# Fitting a nanobody to a DinB family protein

An arginine stands out on one helical face of a DinB family protein from a Chloroflexota bacterium, surrounded by other positive charges and patches of leucine. Here a nanobody is edited against that face. All structures and binding effects are computed, and none is an experimental result.

Target: MPYDEPADLIASAEATIDTIALLLGDISEEVGDTPGAWSIAQILNHLLDTERRYFARVRRLRTESQPQMKVMPDADVTRLTALQAWKLFYKLRQRHIRLLRSLKPGEWRRSGTLSPIGKVTIAGIIRHMSAHDAAHTAQIARRLSGRPG

Starting nanobody: QVQLQQSGGGLVQAGGSLRLSCAASGRTSDIFEVGWFRQAPGKEREFVGGIYALADITTYADSVRGRFTISRDDAKATVYLQMNSLKPEDTAVYYCATDQWYGSYTSFGEFVIWGQGTQVTVSS

The predicted pose of the binder on its target:
């Protein structure tokens, strides 16, 4: 894949919150479960957890010289309702986007290590985040349409 | 780094009320959630409730829901635990702690910065 321009990566990050907002509309705080698949609440709690991880990696890559980071196990505890998790994800993603908009062009290539994956850059982290966003956005859409996940 | 200074506490009769304070200083922008915990003698530390830094979202343990309220004053960087309808079973040392969103990386969702603790004693 060719290198994505910073503006394209930022636009993708912002599109995630726009898309999820449209998908959720006026859902109630309680959304029914589908056996054998994640509920909307589980998906949104997961997105919140991974947003914290992506943001942390970007901040370290910006502020430290070649930080050595580890992929930590997913948190599989759903503590929040779908709407609570969505609200926090939305606010954190907006803060994350402001950080990305503040990066100088050269900073997008700042690098470190993310075990066990290897060398990563800020641009690479955001590209991976965008793919992860898309997968879970599609998952939300399928659950709202009644299709299996 | 973040530092937490607790205040409040003391002795109160059953049915009474107390307010605990948890003042944060240092890099307070690193805070994702401030949690309250308690530990009674001979028992494990347990979660009481928490408040998220970015939104007015609070969570409570079942044992305190409806009796305890968590609030914050952003200007003072302080979180409060209002404890009403206190019972002897609420007797414990109470701790505030922070969960940071890009801190130590020991585990996301773990509280790693702790206040010094405050004794709450509820007499019958």
């Amino acid at each position: 894949m060719p290198y994505d321009e910073p503006a394209d990566l930022i636009a993708s990050a912002e599109a995630t919150i726009d898309t999820i907002a449209l998908l959720l509309g006026d859902i109630s705080e309680e959304v029914g479960d589908t056996p054998g698949a994640w509920s909307i609440a589980q998906i949104l709690n997961h997105l919140l957890d991974t947003e914290r991880r992506y943001f942390a990696r970007v901040r370290r890559l910006r502020t430290e010289s070649q930080p050595q980071m580890k992929v930590m196990p997913d948190a599989d505890v759903t503590r929040l309702t779908a709407l609570q998790a969505w609200k926090l994800f939305y606010k954190l993603r907006q803060r994350h986007i402001r950080l990305l908009r503040s990066l100088k062009p050269g900073e997008w290539r700042r690098s470190g290590t993310l075990s066990p994956i290897g060398k990563v850059t800020i641009a690479g982290i955001i590209r991976h985040m965008s793919a992860h966003d898309a997968a879970h956005t599609a998952q939300i859409a399928r659950r709202l349409s009644g299709r299996p996940g | 780094q973040v530092q937490l200074q607790q205040s409040g506490g003391g002795l109160v009769q059953a049915g009474g009320s107390l307010r605990l304070s948890c003042a944060a200083s240092g890099r307070t922008s690193d805070i994702f959630e401030v949690g309250w915990f308690r530990q009674a003698p001979g028992k494990e530390r347990e979660f009481v409730g928490g408040i998220y830094a970015l939104a007015d979202i609070t969570t409570y343990a079942d044992s305190v829901r409806g009796r305890f309220t968590i609030s914050r004053d952003d200007a003072k960087a302080t979180v409060y635990l209002q404890m009403n309808s206190l019972k002897p079973e609420d007797t414990a040392v109470y701790y505030c702690a922070t969960d940071q969103w890009y801190g130590s990386y020991t585990s996301f969702g773990e509280f790693v910065i702790w206040g010094q603790g405050t004794q709450v004693t509820v007499s019958s």

Numbering is sequential along each chain, with no antibody scheme applied. That arginine is the target's R52, initially contacted by the nanobody's CDR1 and CDR3 loops. Every replacement is in the nanobody, and each variant is compared with the parent, the best design so far.

1. Y52→L in CDR2 comes with F108→W in CDR3. Y52 hydrogen-bonds to the target's R79 and rests against L80 and L88, while F108 touches target R53 and A56. The pair is predicted to weaken binding sharply and is dropped. No reliable pose emerges. Leucine cannot make tyrosine's hydrogen bond, though either replacement could be responsible.

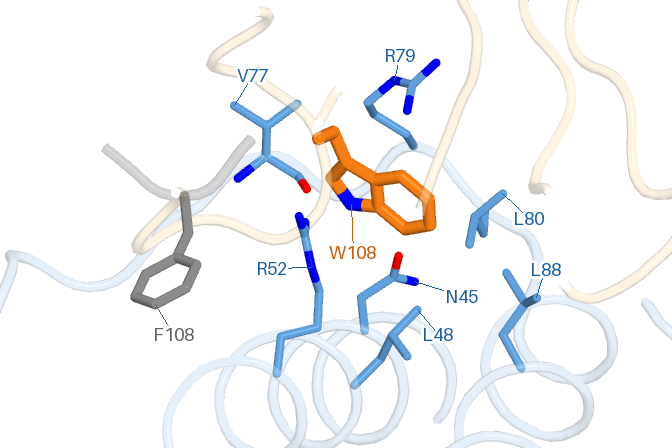
F108→W near target R52, V77 and R79, with the old side chain gray, the new one orange and target residues blue. These views use one predicted model apiece and draw its polar contacts as dashes; a bond that most other predictions lack is treated as absent in the text.

2. G103→T and S104→E change two CDR3 residues that have no consistent target contact. This is a predicted gain and becomes the parent. E104 forms a salt bridge with target R60 and touches M69, while backbone hydrogen bonds link T103 to target R52 and E104 to R53. An acid plausibly suits this basic patch, and threonine may steady the loop.

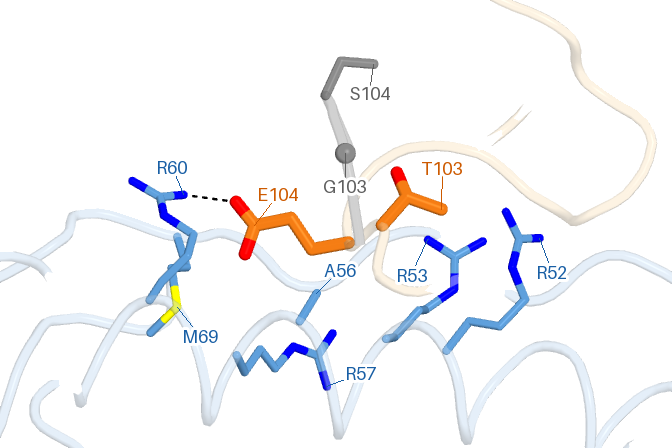
G103→T and S104→E near target R52, R53, R60 and M69.

3. L54→W in CDR2 joins D99→L and W101→Y in CDR3. L54 lies against target K91, L92 and R95, D99 forms a salt bridge with R52, and W101 touches F55, L92 and R95. The trio is predicted to strengthen binding and is carried forward. W54 additionally reaches target L88, and L99 trades the salt bridge for packing. Y101 keeps target F55 and hydrogen-bonds to R95 and, through a backbone bond, R52. Broader nonpolar coverage may outweigh the lost charge pair.

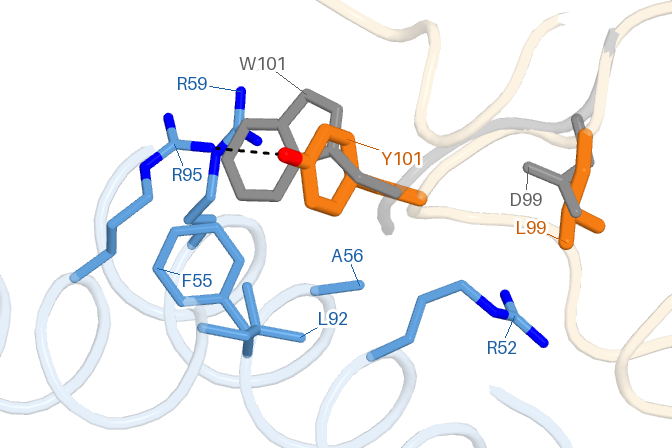
D99→L and W101→Y near target R52, F55, L92 and R95.

4. A53→L enlarges a CDR2 residue with no regular target contact. It is a far poorer predicted binder, with no dependable pose, so alanine stays. Contacts do not explain this; leucine may crowd the nanobody's own loops.

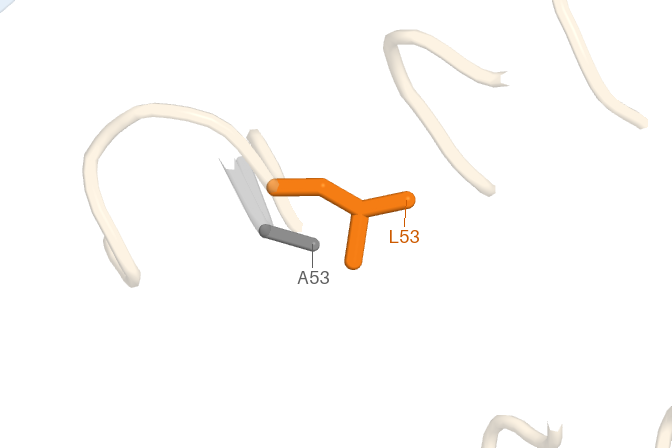
A53→L, with no target residue close enough to draw.

5. Y102→S removes a CDR3 ring that rests on target A56 and R60. The replacement is predicted to be advantageous and enters the parent. Serine only grazes target R52 and A56, so added contact is not the explanation. A smaller side chain may let the loop settle more comfortably.

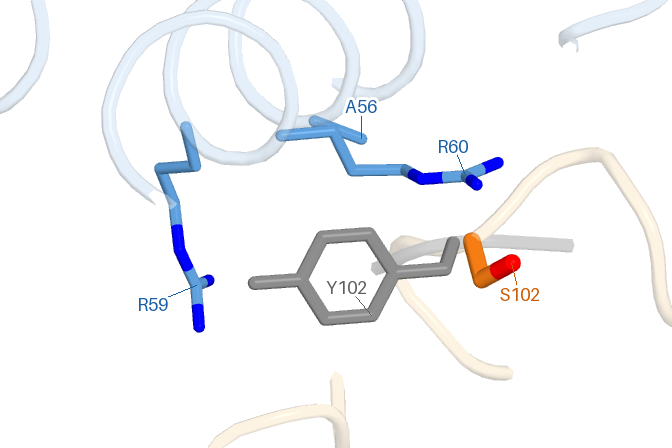
Y102→S beside target A56, R59 and R60.

6. T28→I and S29→D alter CDR1, where T28 has no lasting target contact and S29 makes a backbone hydrogen bond with target R59. The result is a large predicted loss, and the parent stands. The pose is uncertain. Despite the nearby arginine, adding an acid is not enough here, perhaps because the pair reshapes the loop.

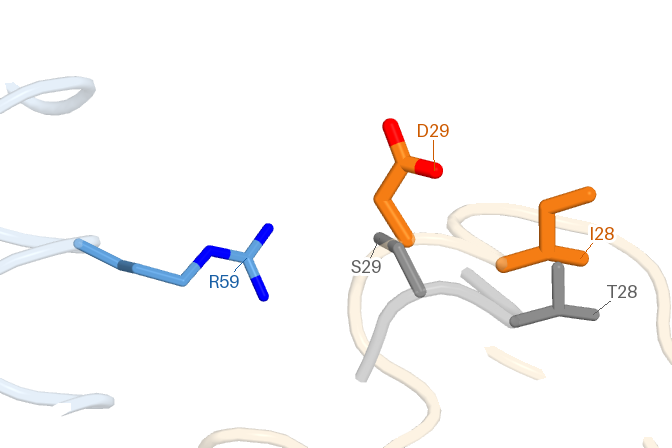
T28→I and S29→D near target R59.

7. W54→L is combined with T103→D. The tryptophan covers target L88, K91, L92 and R95, while the threonine brushes R53, K70 and M72. The combination is expected to hurt and is set aside. D103 makes a backbone hydrogen bond with target R52, but L54 reaches only K91 and L92. That smaller footprint is one likely cost.

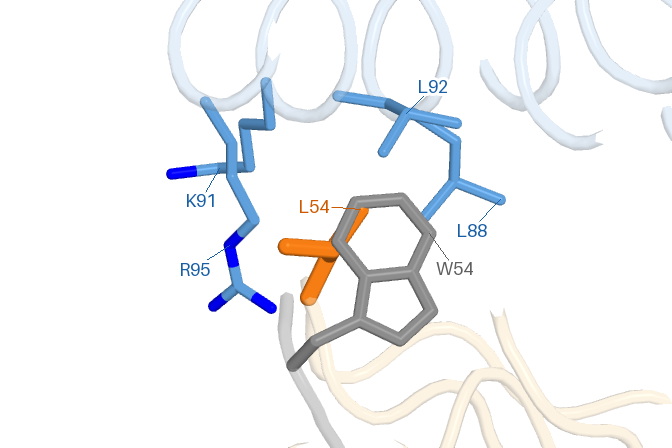
W54→L facing target L88, K91, L92 and R95.

8. Y101→F accompanies F108→R. Y101 has its backbone bond with target R52 and leans on F55, and F108 now sits against target D49. Together they are predicted to be tolerated, with no clear change, so the parent remains. F101 contacts target R52, F55 and L92, while R108 just skims A75. The ring at 101 seems to matter more than its hydroxyl.

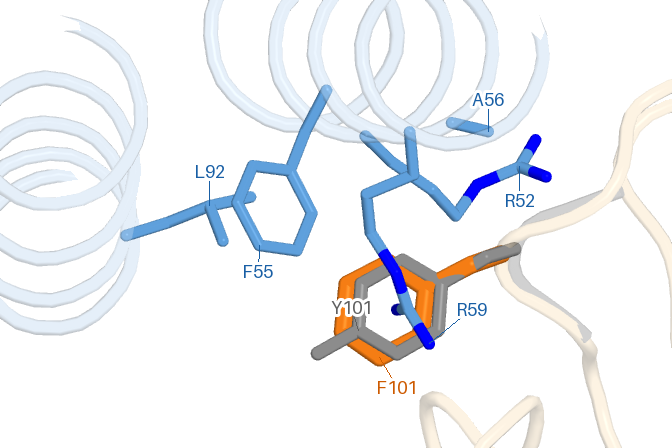
Y101→F near target R52, F55 and L92.

9. Y52→V and F108→W replace the residues touching target R79 and L88, and target D49, respectively. Predicted binding weakens greatly, and neither is kept. V52 still meets target L88 but loses the R79 hydrogen bond, and W108 finds no steady partner. As in variant 1, the two possible causes cannot be separated.

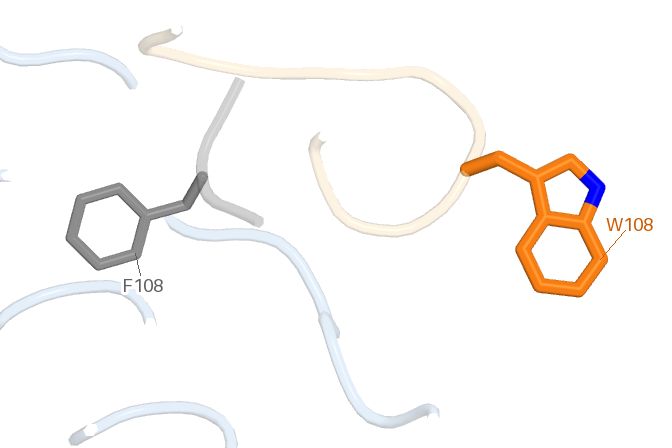
F108→W, with no target residue within drawing range.

10. Y101→I puts a branched side chain in place of the ring on target F55. It is predicted to be highly damaging and is discarded. Isoleucine only brushes target R52 and A56, and the nanobody's F32 and W54 lose contact with target L92 and L88, respectively. Hydrophobicity alone apparently cannot substitute for a flat ring.

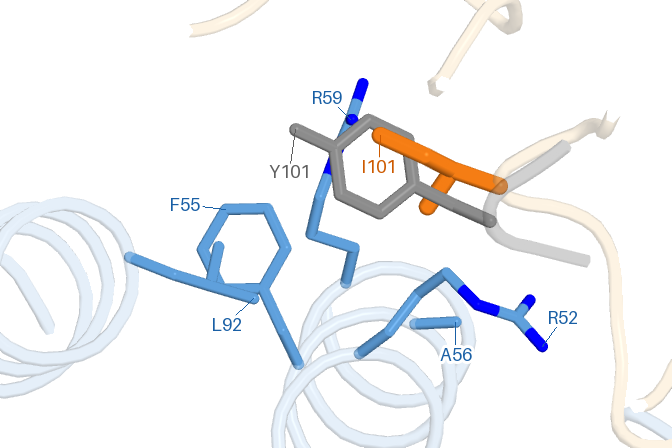
Y101→I near target R52, F55 and A56.

11. S29→F adds bulk at the backbone link to target R59. This is a much poorer predicted binder, so serine stays. No trustworthy pose is found. A backbone bond depends on loop shape, which a large ring may disturb.

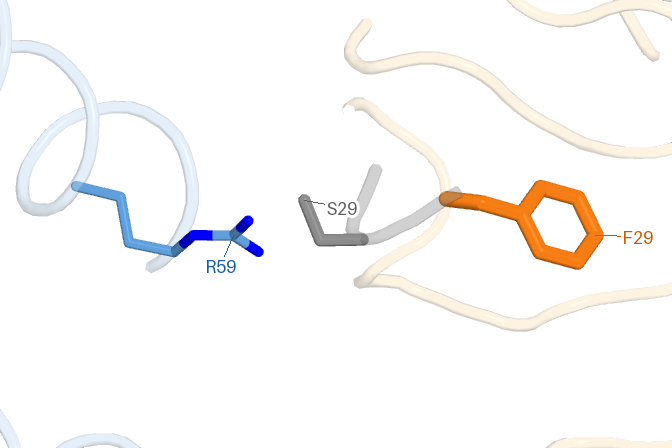
S29→F beside target R59.

12. S29→G and Y101→I change both the R59 contact and the residue meeting target R52 and F55. The pair is expected to hurt badly and is not retained. Its pose is unresolved. Since isoleucine alone brings a large predicted loss, this says little about glycine.

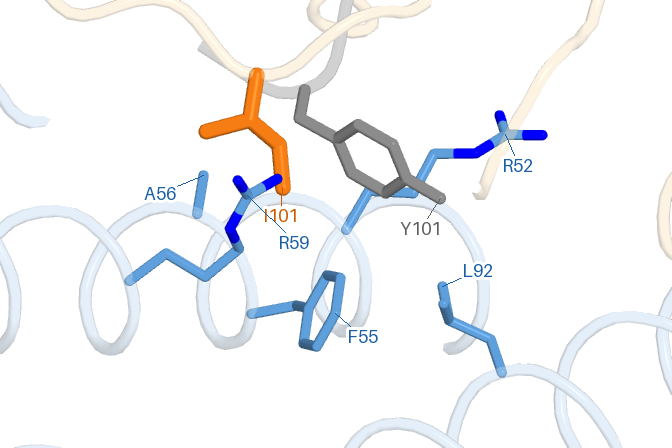
Y101→I with target R52, F55 and R59.

13. F111→L trims a CDR3 residue that only grazes target R79. A large predicted loss follows, without a reliable pose, and F111 is retained. So faint a contact hardly explains it; the ring may instead support CDR3 from within.

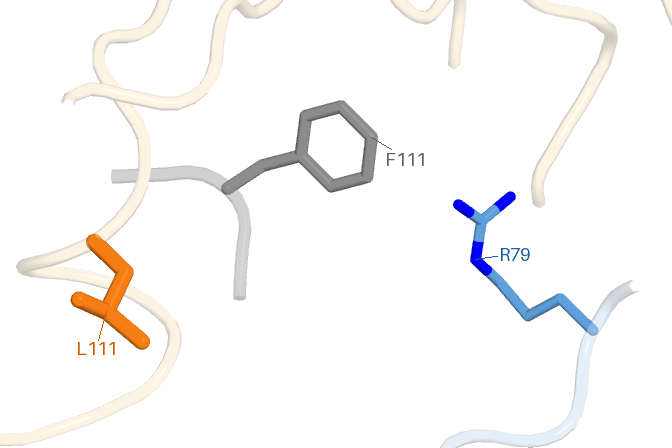
F111→L near target R79.

14. W54→L and F108→R replace the rings on the target's L88-to-R95 patch and D49, respectively. They are predicted to weaken binding, leaving the parent unchanged. L54 holds only target L92, and R108 barely reaches V77. Because R108 appears tolerable in variant 8, losing tryptophan is the likelier cause.

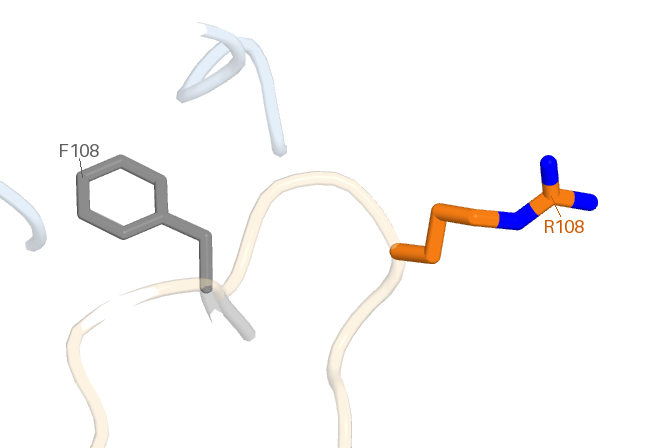
F108→R, with no target residue near enough to show.

15. Y101→A cuts the side chain beside target R52 and F55 down to a methyl group. The change is predicted to be severely damaging and is left behind. Alanine still touches target F55, but the R52 bond disappears and the nanobody's W54 loses target L88 and K91. The ring probably helps seat neighboring loops.

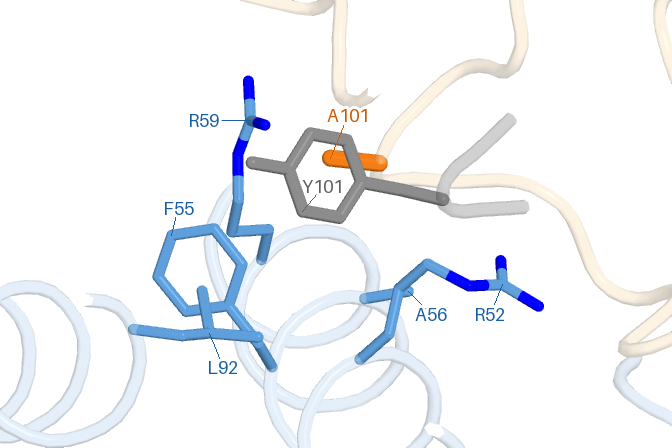
Y101→A near target R52, F55 and L92.

16. T103→G restores the original residue where threonine lightly touches target R53, K70 and M72. This is predicted to weaken binding substantially, so threonine stays. Glycine just grazes target R52. With so little contact at stake, extra loop flexibility is a plausible cause, suggesting that threonine contributes to variant 2's predicted gain.

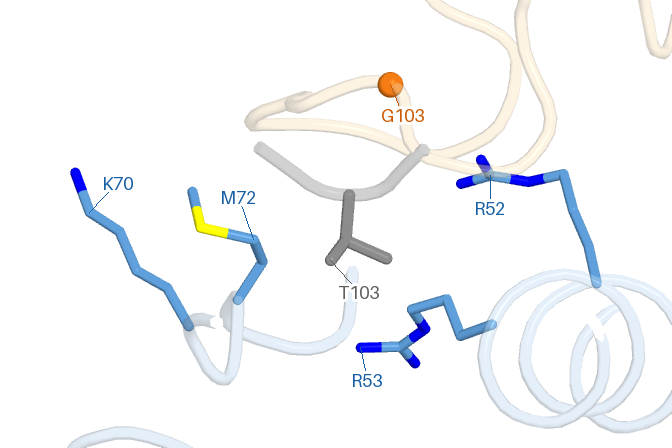
T103→G near target R52, R53, K70 and M72.

17. A53→L in CDR2 joins Y105→G and V112→G in CDR3, all at positions without stable target contacts. The outcome is a steep predicted loss, and all three are dropped. No convincing pose forms. A53→L could account for this alone, so the glycines' effects remain unknown.

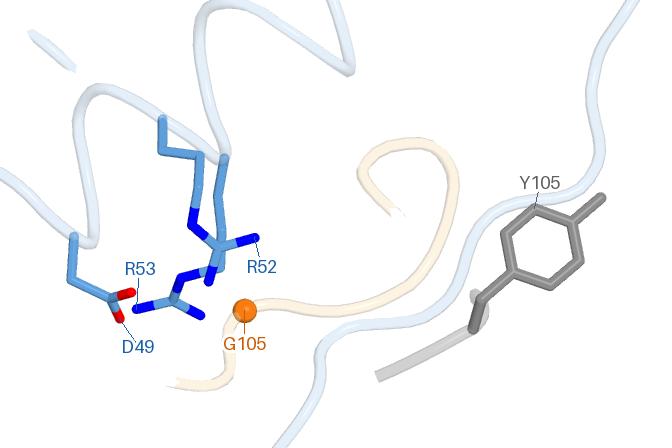
Y105→G near target D49, R52 and R53.

18. F32→H in CDR1 is paired with T103→V. F32 nestles against target L48, R52 and L92, while T103 skims R53, K70 and M72. This variant is a far poorer predicted binder and is not adopted. Its pose is uncertain. Polar histidine may suit the leucines poorly, and valine lacks threonine's hydroxyl, but neither is tested alone.

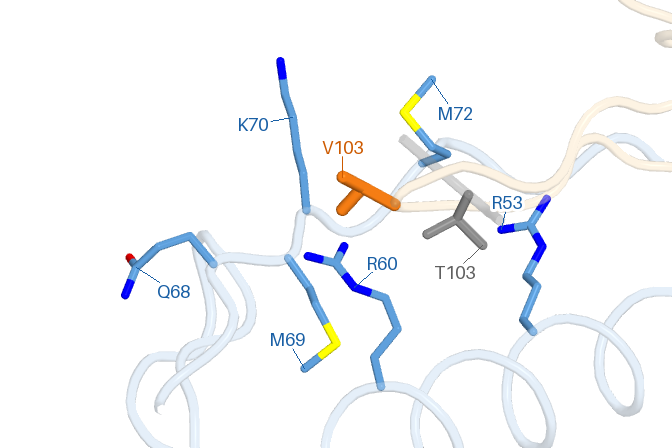
T103→V near target R53, K70 and M72.

The best design is variant 5, carrying L54→W, D99→L, W101→Y, Y102→S, G103→T and S104→E. It is a far better predicted binder than the start, with a confidently modelled interface.

Final nanobody: QVQLQQSGGGLVQAGGSLRLSCAASGRTSDIFEVGWFRQAPGKEREFVGGIYAWADITTYADSVRGRFTISRDDAKATVYLQMNSLKPEDTAVYYCATLQYSTEYTSFGEFVIWGQGTQVTVSS

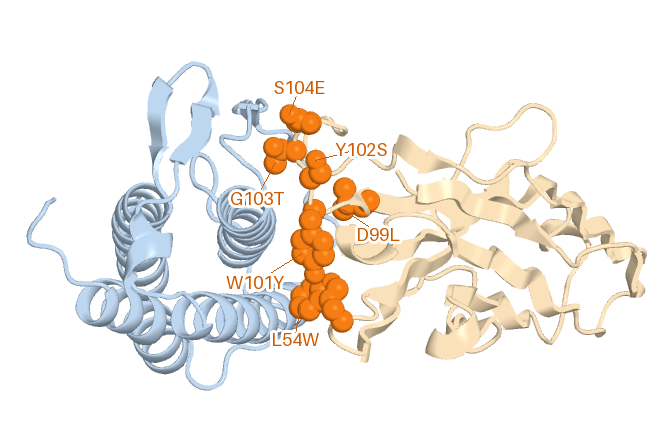
The final complex, with the target pale blue, the nanobody pale orange and changed side chains as orange spheres.

For this target, the predictions favor aromatic packing combined with well-placed polar contacts. Nanobody position 101 wants a ring against target F55, and tryptophan appears preferable to leucine at 54, across target L88 to R95. The nanobody's F32 and Y52 also cover target leucines, though neither is tested alone. Acidic E33 and E104 pair with target R79 and R60, while backbone hydrogen bonds join nanobody positions 100 and 101 to target R52, and 29 to R59.

The predictions also favor a small serine at 102, threonine at 103 and phenylalanine at 111, possibly for loop shape. They argue against bulk at 29 or 53, a nonaromatic residue at 101 and glycine at 103. Even a residue that scarcely meets the target can be costly to replace.